Student: A phenylalanine sits on a helix at this site, with an arginine and lysines nearby. The target is a YjfI family protein from Sphingomonas: MAEPWTIDALAEALRGYDGEFAVQPLEGDEPVLHVTMREHGDLAVFLSAAGDQIVASTLLWPVDEQADADAFNRFILKAQKVVPLSNFAITEVDGRDYYELVGELAAASPIEMIVLELRVLADNAISAADDLRTAFAA

The starting binder is a nanobody: QVQLQESGGGLVQPGGSLRLSCIASGRTESIFGIGWFRQVPGKERTFVSGIFDEDDYTYYVNSVKGRFTISRDRAKNTVYLQMNSLKPEDTAVYYCAALRRGGFRFYWGQGTQVTVSS

Folding the sequences together gives this model.
């Protein structure tokens, strides 16, 4: 019988990956894991387990720093369908909107699938910042 | 591997017209869309116009709407940028770029110079 992950169980499982992940539970009302991707420039990924989903998220850049944001938003809505295991979203942090990449998994996904999601999300976040953000600078 | 080859740049007077061409070759099935970018020396490359392969949806930045038209000839694997009512501010190196499947990476052409000067 597959059981949904708890944050504590996820943290323990990720620590078994030979230092690839630095993992720290965050204090707060909802269980969230701060994951530092050591092999992806120490990119911060937030991992939550709530209800029937595991959600991985990483912040990109503020929407107000994006030139021609309406045009960019339409472009990414069309383009993201060919990008594996990651979707663009907008999320508010301290009153400011940020682009965000999000991945979702079933709450009982094997740890190998969660690790795959973390790696792919991190790769996509780096390529978005390197190529996509700079291509639309203006 | 995809190769993109631009052509059609040149010197033109304000108010004039040019038509840029971008020919795609190689593994073109890996392309999701093709677009035009431009770069002024000392500045970052900026988006001008694009066309998506799936539905031929066309896209323009505000500064070129009504003046520039992107189109494609699927039989020739060629995307065109018709540039009308050219202004000195349109002077730049114009690059063809292809969005590749599987990430947020582009294939880039080598660029073609457009100069609008009296």
């Amino acid at each position: 019988m597959a059981e949904p992950w708890t944050i504590d169980a996820l943290a323990e499982a990720l620590r078994g990956y030979d230092g690839e992940f630095a993992v720290q539970p965050l204090e707060g009302d909802e269980p969230v894991l701060h994951v530092t991707m050591r092999e992806h420039g120490d990119l911060a990924v937030f991992l939550s387990a709530a209800g029937d989903q595991i959600v991985a998220s990483t912040l990109l850049w503020p929407v107000d720093e994006q030139a021609d944001a309406d045009a960019f938003n339409r472009f990414i809505l069309k383009a993201q369908k060919v990008v594996p295991l990651s979707n663009f979203a907008i999320t508010e942090v301290d009153g400011r909107d940020y682009y965000e990449l999000v991945g979702e998994l079933a709450a009982a996904s094997p740890i190998e699938m969660i690790v795959l999601e973390l790696r792919v999300l991190a790769d996509n976040a780096i390529s978005a910042a390197d190529d996509l953000r700079t291509a639309f600078a203006a | 591997q995809v190769q993109l080859q631009e052509s059609g740049g040149g010197l033109v007077q304000p108010g004039g017209s040019l038509r840029l061409s971008c020919i795609a070759s190689g593994r073109t099935e890996s392309i999701f869309g093709i677009g035009w970018f431009r770069q002024v020396p000392g500045k970052e490359r900026t988006f001008v116009s694009g066309i998506f392969d799936e539905d031929d949806y066309t896209y323009y930045v505000n500064s070129v709407k009504g003046r520039f038209t992107i189109s494609r000839d699927r039989a020739k694997n060629t995307v065109y940028l018709q540039m009308n009512s050219l202004k000195p501010e349109d002077t730049a190196v114009y690059y063809c770029a292809a969005l590749r499947r599987g990430g947020f990476r582009f294939y880039w052409g080598q660029g073609t110079q457009v100069t609008v000067s009296s």

How do they meet?

Tutor: All structures and outcomes here are computed, and none is measured. Numbering runs sequentially along each chain. That phenylalanine is the target's F75, which the binder's CDR2 contacts along with R74, K78 and K81. CDR1 lies against K78 to V82, CDR3 reaches V82 to L132, and the framework meets A135 to A137. Each step is compared with the parent, the best design so far.

Student: If the binder carried F32W, would binding get stronger?

Tutor: No, predicted binding stays about the same. This CDR1 ring gains target F75 and gives up K81. Elsewhere, binder F106 gains a backbone hydrogen bond to D131, while D55 loses its salt bridge to K78. The changes may cancel, and the parent stays.

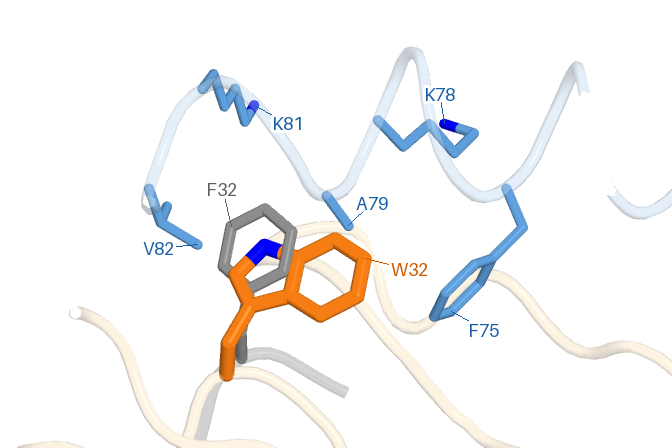
F32W beside target F75, K78, A79, K81 and V82, with the old side chain gray, the new one orange and the target blue. Here and below, any dashes link polar atoms that lie close in one sampled model; the text goes by what most predictions agree on, which may be fewer bonds.

Student: Does E54D/F106T reduce affinity?

Tutor: Yes, predicted affinity seems to fall, and no reliable complex emerges. In the parent, CDR2's E54 pairs with target K81, and CDR3's F106 grazes D131. Aspartate has less reach and threonine lacks the ring, so either could be responsible.

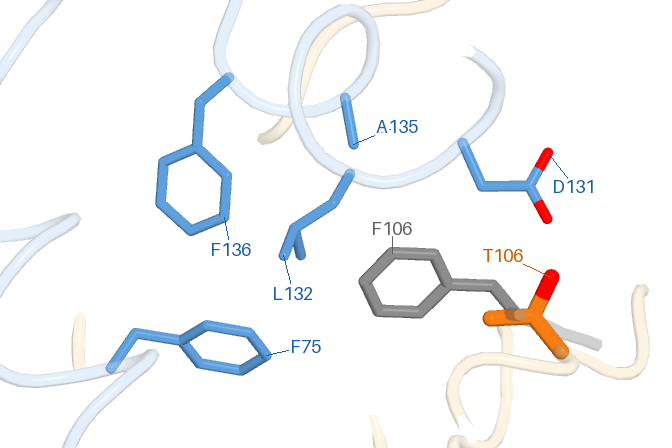
F106T near target D131, L132, A135 and F136.

Student: Is binding preserved with L99I/F104N?

Tutor: No, it is predicted to drop, with the binder's placement uncertain. In CDR3, L99 only brushes target F75 and A79, but F104 nestles among V83, F88, A128 and L132. A small polar asparagine probably suits that greasy pocket poorly, though the edits aren't separated.

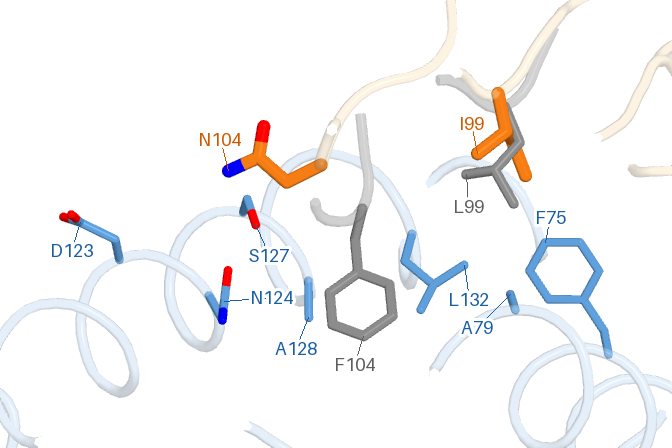
L99I/F104N laid onto the parent's pose, near target F75, A79, A128 and L132.

Student: Can I order F52H/R101F/G102I without worrying about losing binding?

Tutor: No, binding is expected to drop, and no new contacts can be trusted. Binder F52 rests on target F75 and K78, R101 touches V82, and G102 bonds to V82 backbone to backbone. Histidine is more polar, and isoleucine might strain a loop shaped around glycine, but I can't single out a cause.

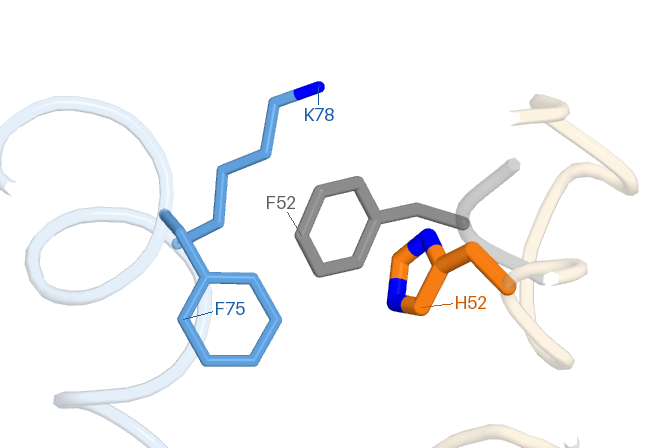
F52H beside target F75 and K78.

Student: Had the binder been given Y59H, would it hold on more firmly?

Tutor: No, about as firmly in the prediction. The smaller CDR2 ring keeps target R74 and loses A71, while binder F52 picks up A79. The position seems to have some latitude, and the parent stays.

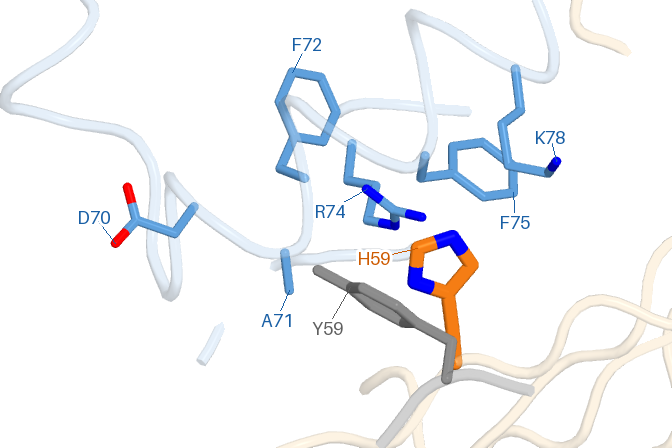
Y59H near target A71, R74 and F75.

Student: Would Y57K strengthen binding?

Tutor: No, it is predicted to weaken, with no dependable pose. This CDR2 tyrosine hydrogen-bonds to target R74 and lies against R74 and K78. Lysine removes the ring and brings positive charge toward positive neighbors, which plausibly explains the loss.

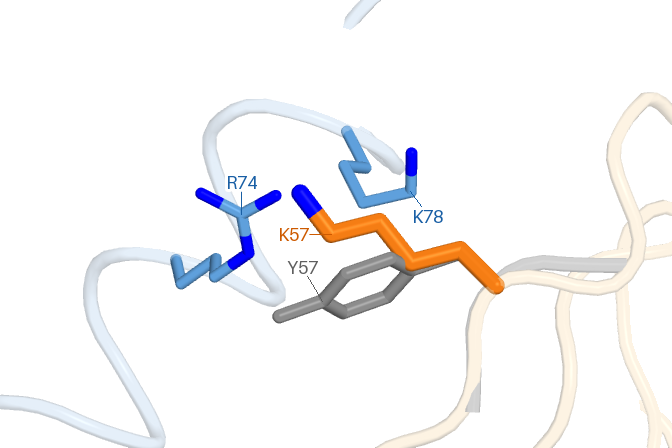
Y57K laid onto the parent's pose, beside target R74 and K78.

Student: Does F32Y/D56E/R101K lower affinity?

Tutor: No, computed affinity seems steady. Binder Y32 keeps target A79, K81 and V82 but loses K78. Position 56 has no lasting contact either way, K101 only skims V82, and F52 gains A79. These conservative swaps look tolerated together, but aren't carried forward.

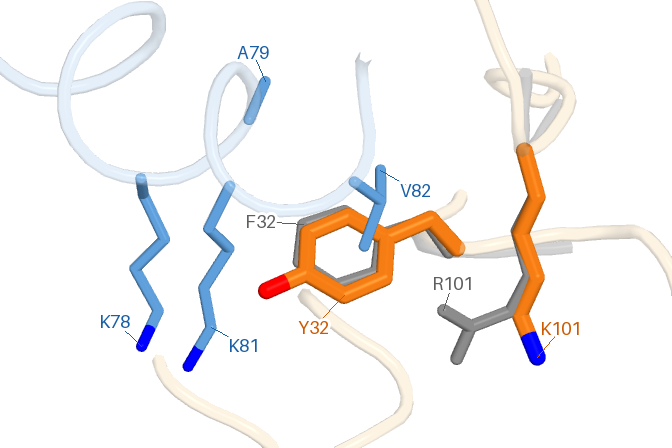
F32Y/R101K near target K78, A79, K81 and V82.

Student: Does binding survive F106Y?

Tutor: It is predicted to be reduced, and the complex is poorly defined. Binder F106 hardly touches target D131, so the contacts don't explain this. Perhaps the added hydroxyl is unwelcome near L132 and F136.

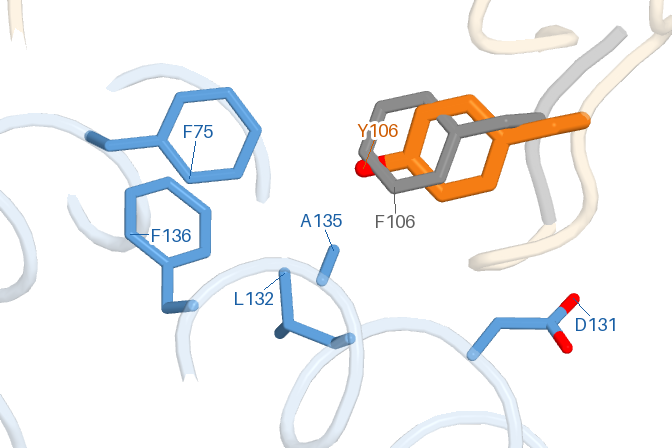
F106Y near target D131, L132, A135 and F136.

Student: Could I order F52T/F104M and keep binding?

Tutor: No, the prediction is a likely drop, without a trustworthy pose. The binder loses its ring against target F75 and its ring in the pocket by F88. Methionine is still hydrophobic, so shape may matter there, unless threonine accounts for the loss.

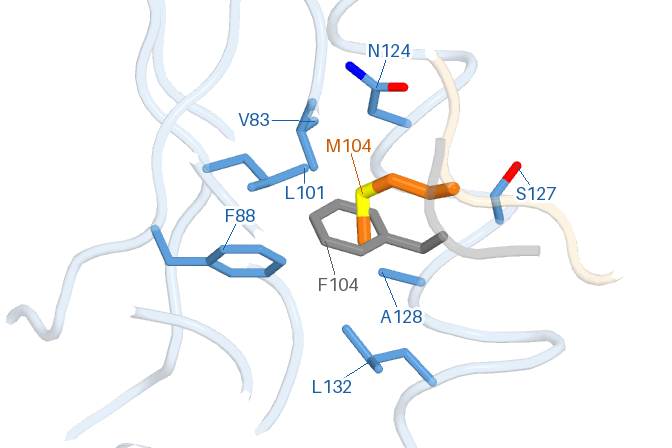
F104M among target V83, F88, A128 and L132.

Student: With F52Y/Y57W/G103S, would the binder grip more firmly?

Tutor: Yes, far more firmly in the prediction, and this becomes the parent. Binder W57 gives up the hydrogen bond to target R74, but still lies against R74 and K78 and adds F75 and F136. Y52 keeps F75 and trades K78 for F136. S103, like the glycine, touches only lightly.

The pose shifts too. Binder F32 reaches F75, F47 forms a backbone bond with A137, and D53 pairs with K78, while E54 lets go of K81. A broader aromatic cluster is a plausible cause, though no edit is isolated.

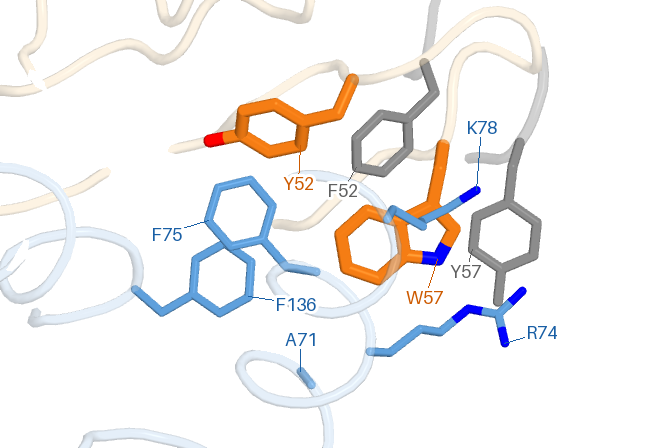
F52Y/Y57W near target R74, F75, K78 and F136.

Student: If it carried F32L/Y52F/D55N, would binding get stronger?

Tutor: No, predicted binding weakens greatly. Binder L32 loses target F75, K78 and A79, keeping only V82. F52 loses F136, and neutral N55 forfeits the salt bridge to K78. Framework contacts with A137 and A138 also go, although F106 gains A135. Less ring surface and less charge could both contribute.

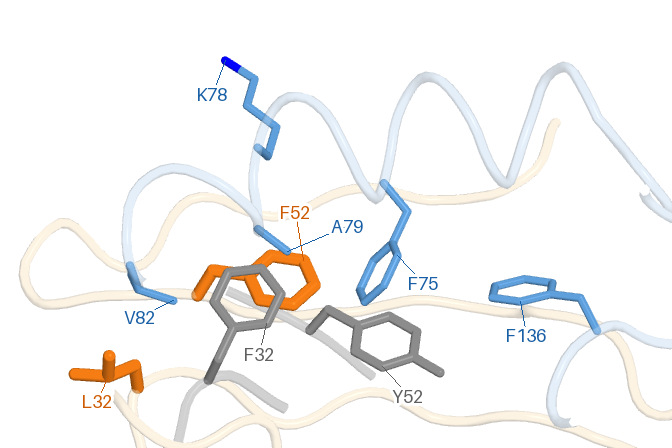
F32L/Y52F near target F75, K78, A79, V82 and F136.

Student: Does F32Q/D53L/W57Y reduce affinity?

Tutor: Yes, modelled affinity seems to decrease. Binder Q32 retains only target A79, Y57 only R74, and L53 loses the pairing with K78. Y52 slips from F75 and F136 onto K78, and Y59 loses its bond to D68. E54 regains K81 and Y59 reaches F75, but that apparently can't replace the aromatic cluster.

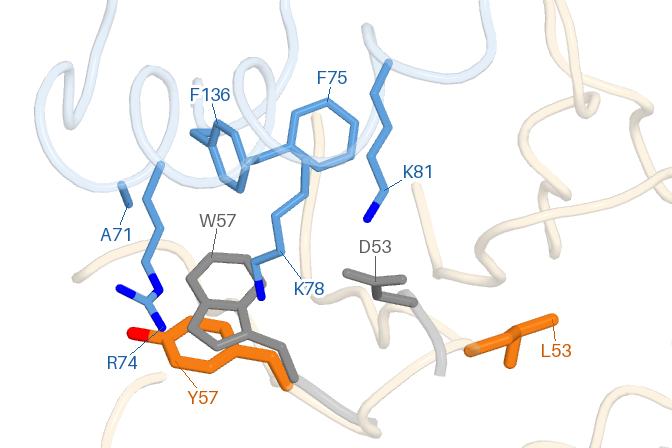
D53L/W57Y near target R74, F75, K78 and F136.

Student: Is binding preserved with Y52R/R101S/F106V?

Tutor: No, it is predicted to fall sharply, with no credible placement. In this parent, binder Y52 contacts target F75 and F136, R101 contacts V82, and F106 lies against D131 and L132, bonding to D131 through the backbone. Removing these rings and adding positive charge near K78 may both hurt.

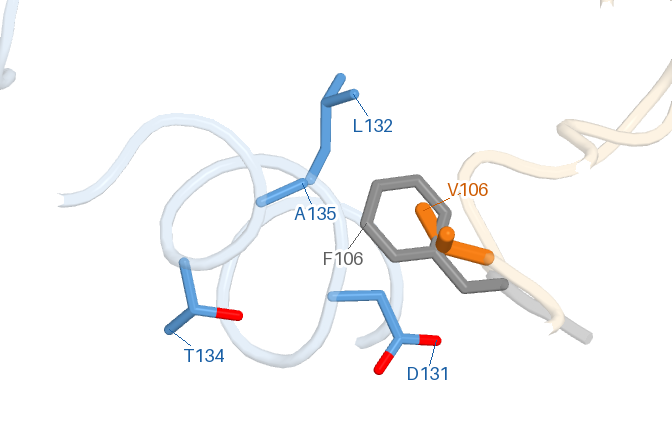
F106V near target D131, L132, T134 and A135.

Student: Can I order Y52F/F104W without risking binding?

Tutor: Yes, binding is expected to improve, and this is the new parent. Binder W104 keeps the pocket contacts, adds target F75 and A79, and makes a backbone hydrogen bond to S127. F52 loses F136, and F32 loses K78. Fuller pocket filling is the likely explanation, although the edits come together.

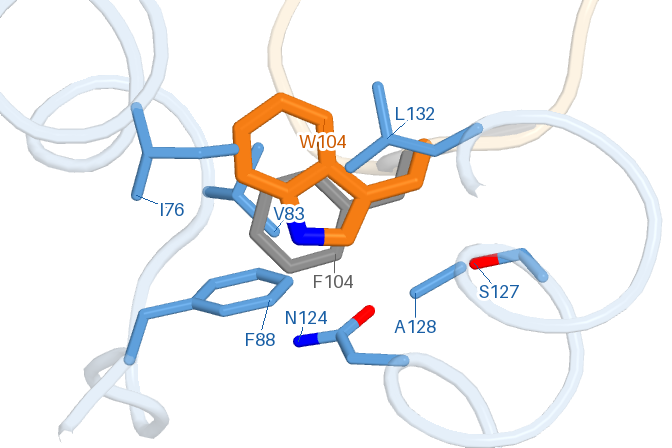
F104W among target I76, V83, F88, S127, A128 and L132.

Student: Had it been given D53L alone, would it hold more firmly?

Tutor: Yes, more firmly as modelled, so the edit is kept. By now binder D53 has no persistent target contact, nor does leucine, and W104 loses F75. The contacts don't explain the gain. Since D53L also appears in an earlier, weaker variant, its value may depend on context.

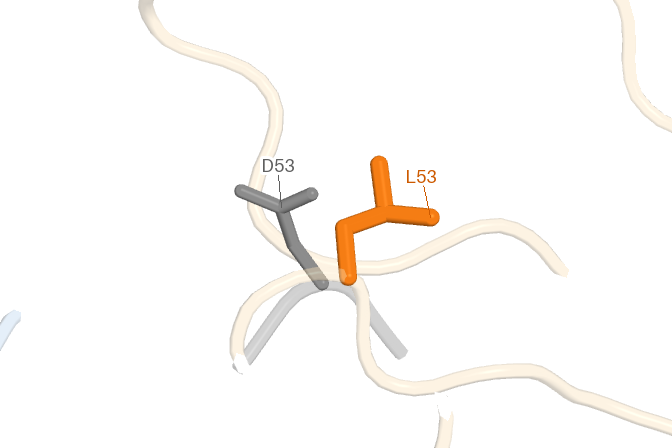
D53L, with no target residue close enough to be drawn.

Student: Which design comes out best?

Tutor: The one carrying D53L/Y57W/G103S/F104W, predicted to bind far better than the start, with a confidently modelled interface: QVQLQESGGGLVQPGGSLRLSCIASGRTESIFGIGWFRQVPGKERTFVSGIFLEDDWTYYVNSVKGRFTISRDRAKNTVYLQMNSLKPEDTAVYYCAALRRGSWRFYWGQGTQVTVSS

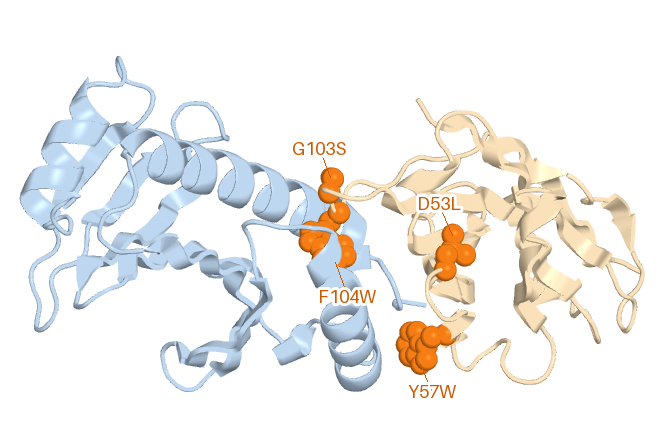
The final complex, target pale blue and binder pale orange, with side chains that differ from the start as orange spheres.

Student: So what does this target want?

Tutor: The predictions favor large aromatics, especially tryptophan at binder 104, in the pocket lined by target I76, V83, F88 and L132, and at 57, spanning R74, F75, K78 and F136. They favor a ring at 32, phenylalanine or tyrosine at 52, and phenylalanine at 106.

Around that core, the best model pairs binder E54 with target K81, D55 with K78, and R105 with D130 and D131. Backbone bonds join G102 to V82 and F47 to A137.

The predictions argue against lysine at 57 and tyrosine at 106. Shrinking the core rings or neutralizing D55 also looks risky, though that evidence comes from combined edits.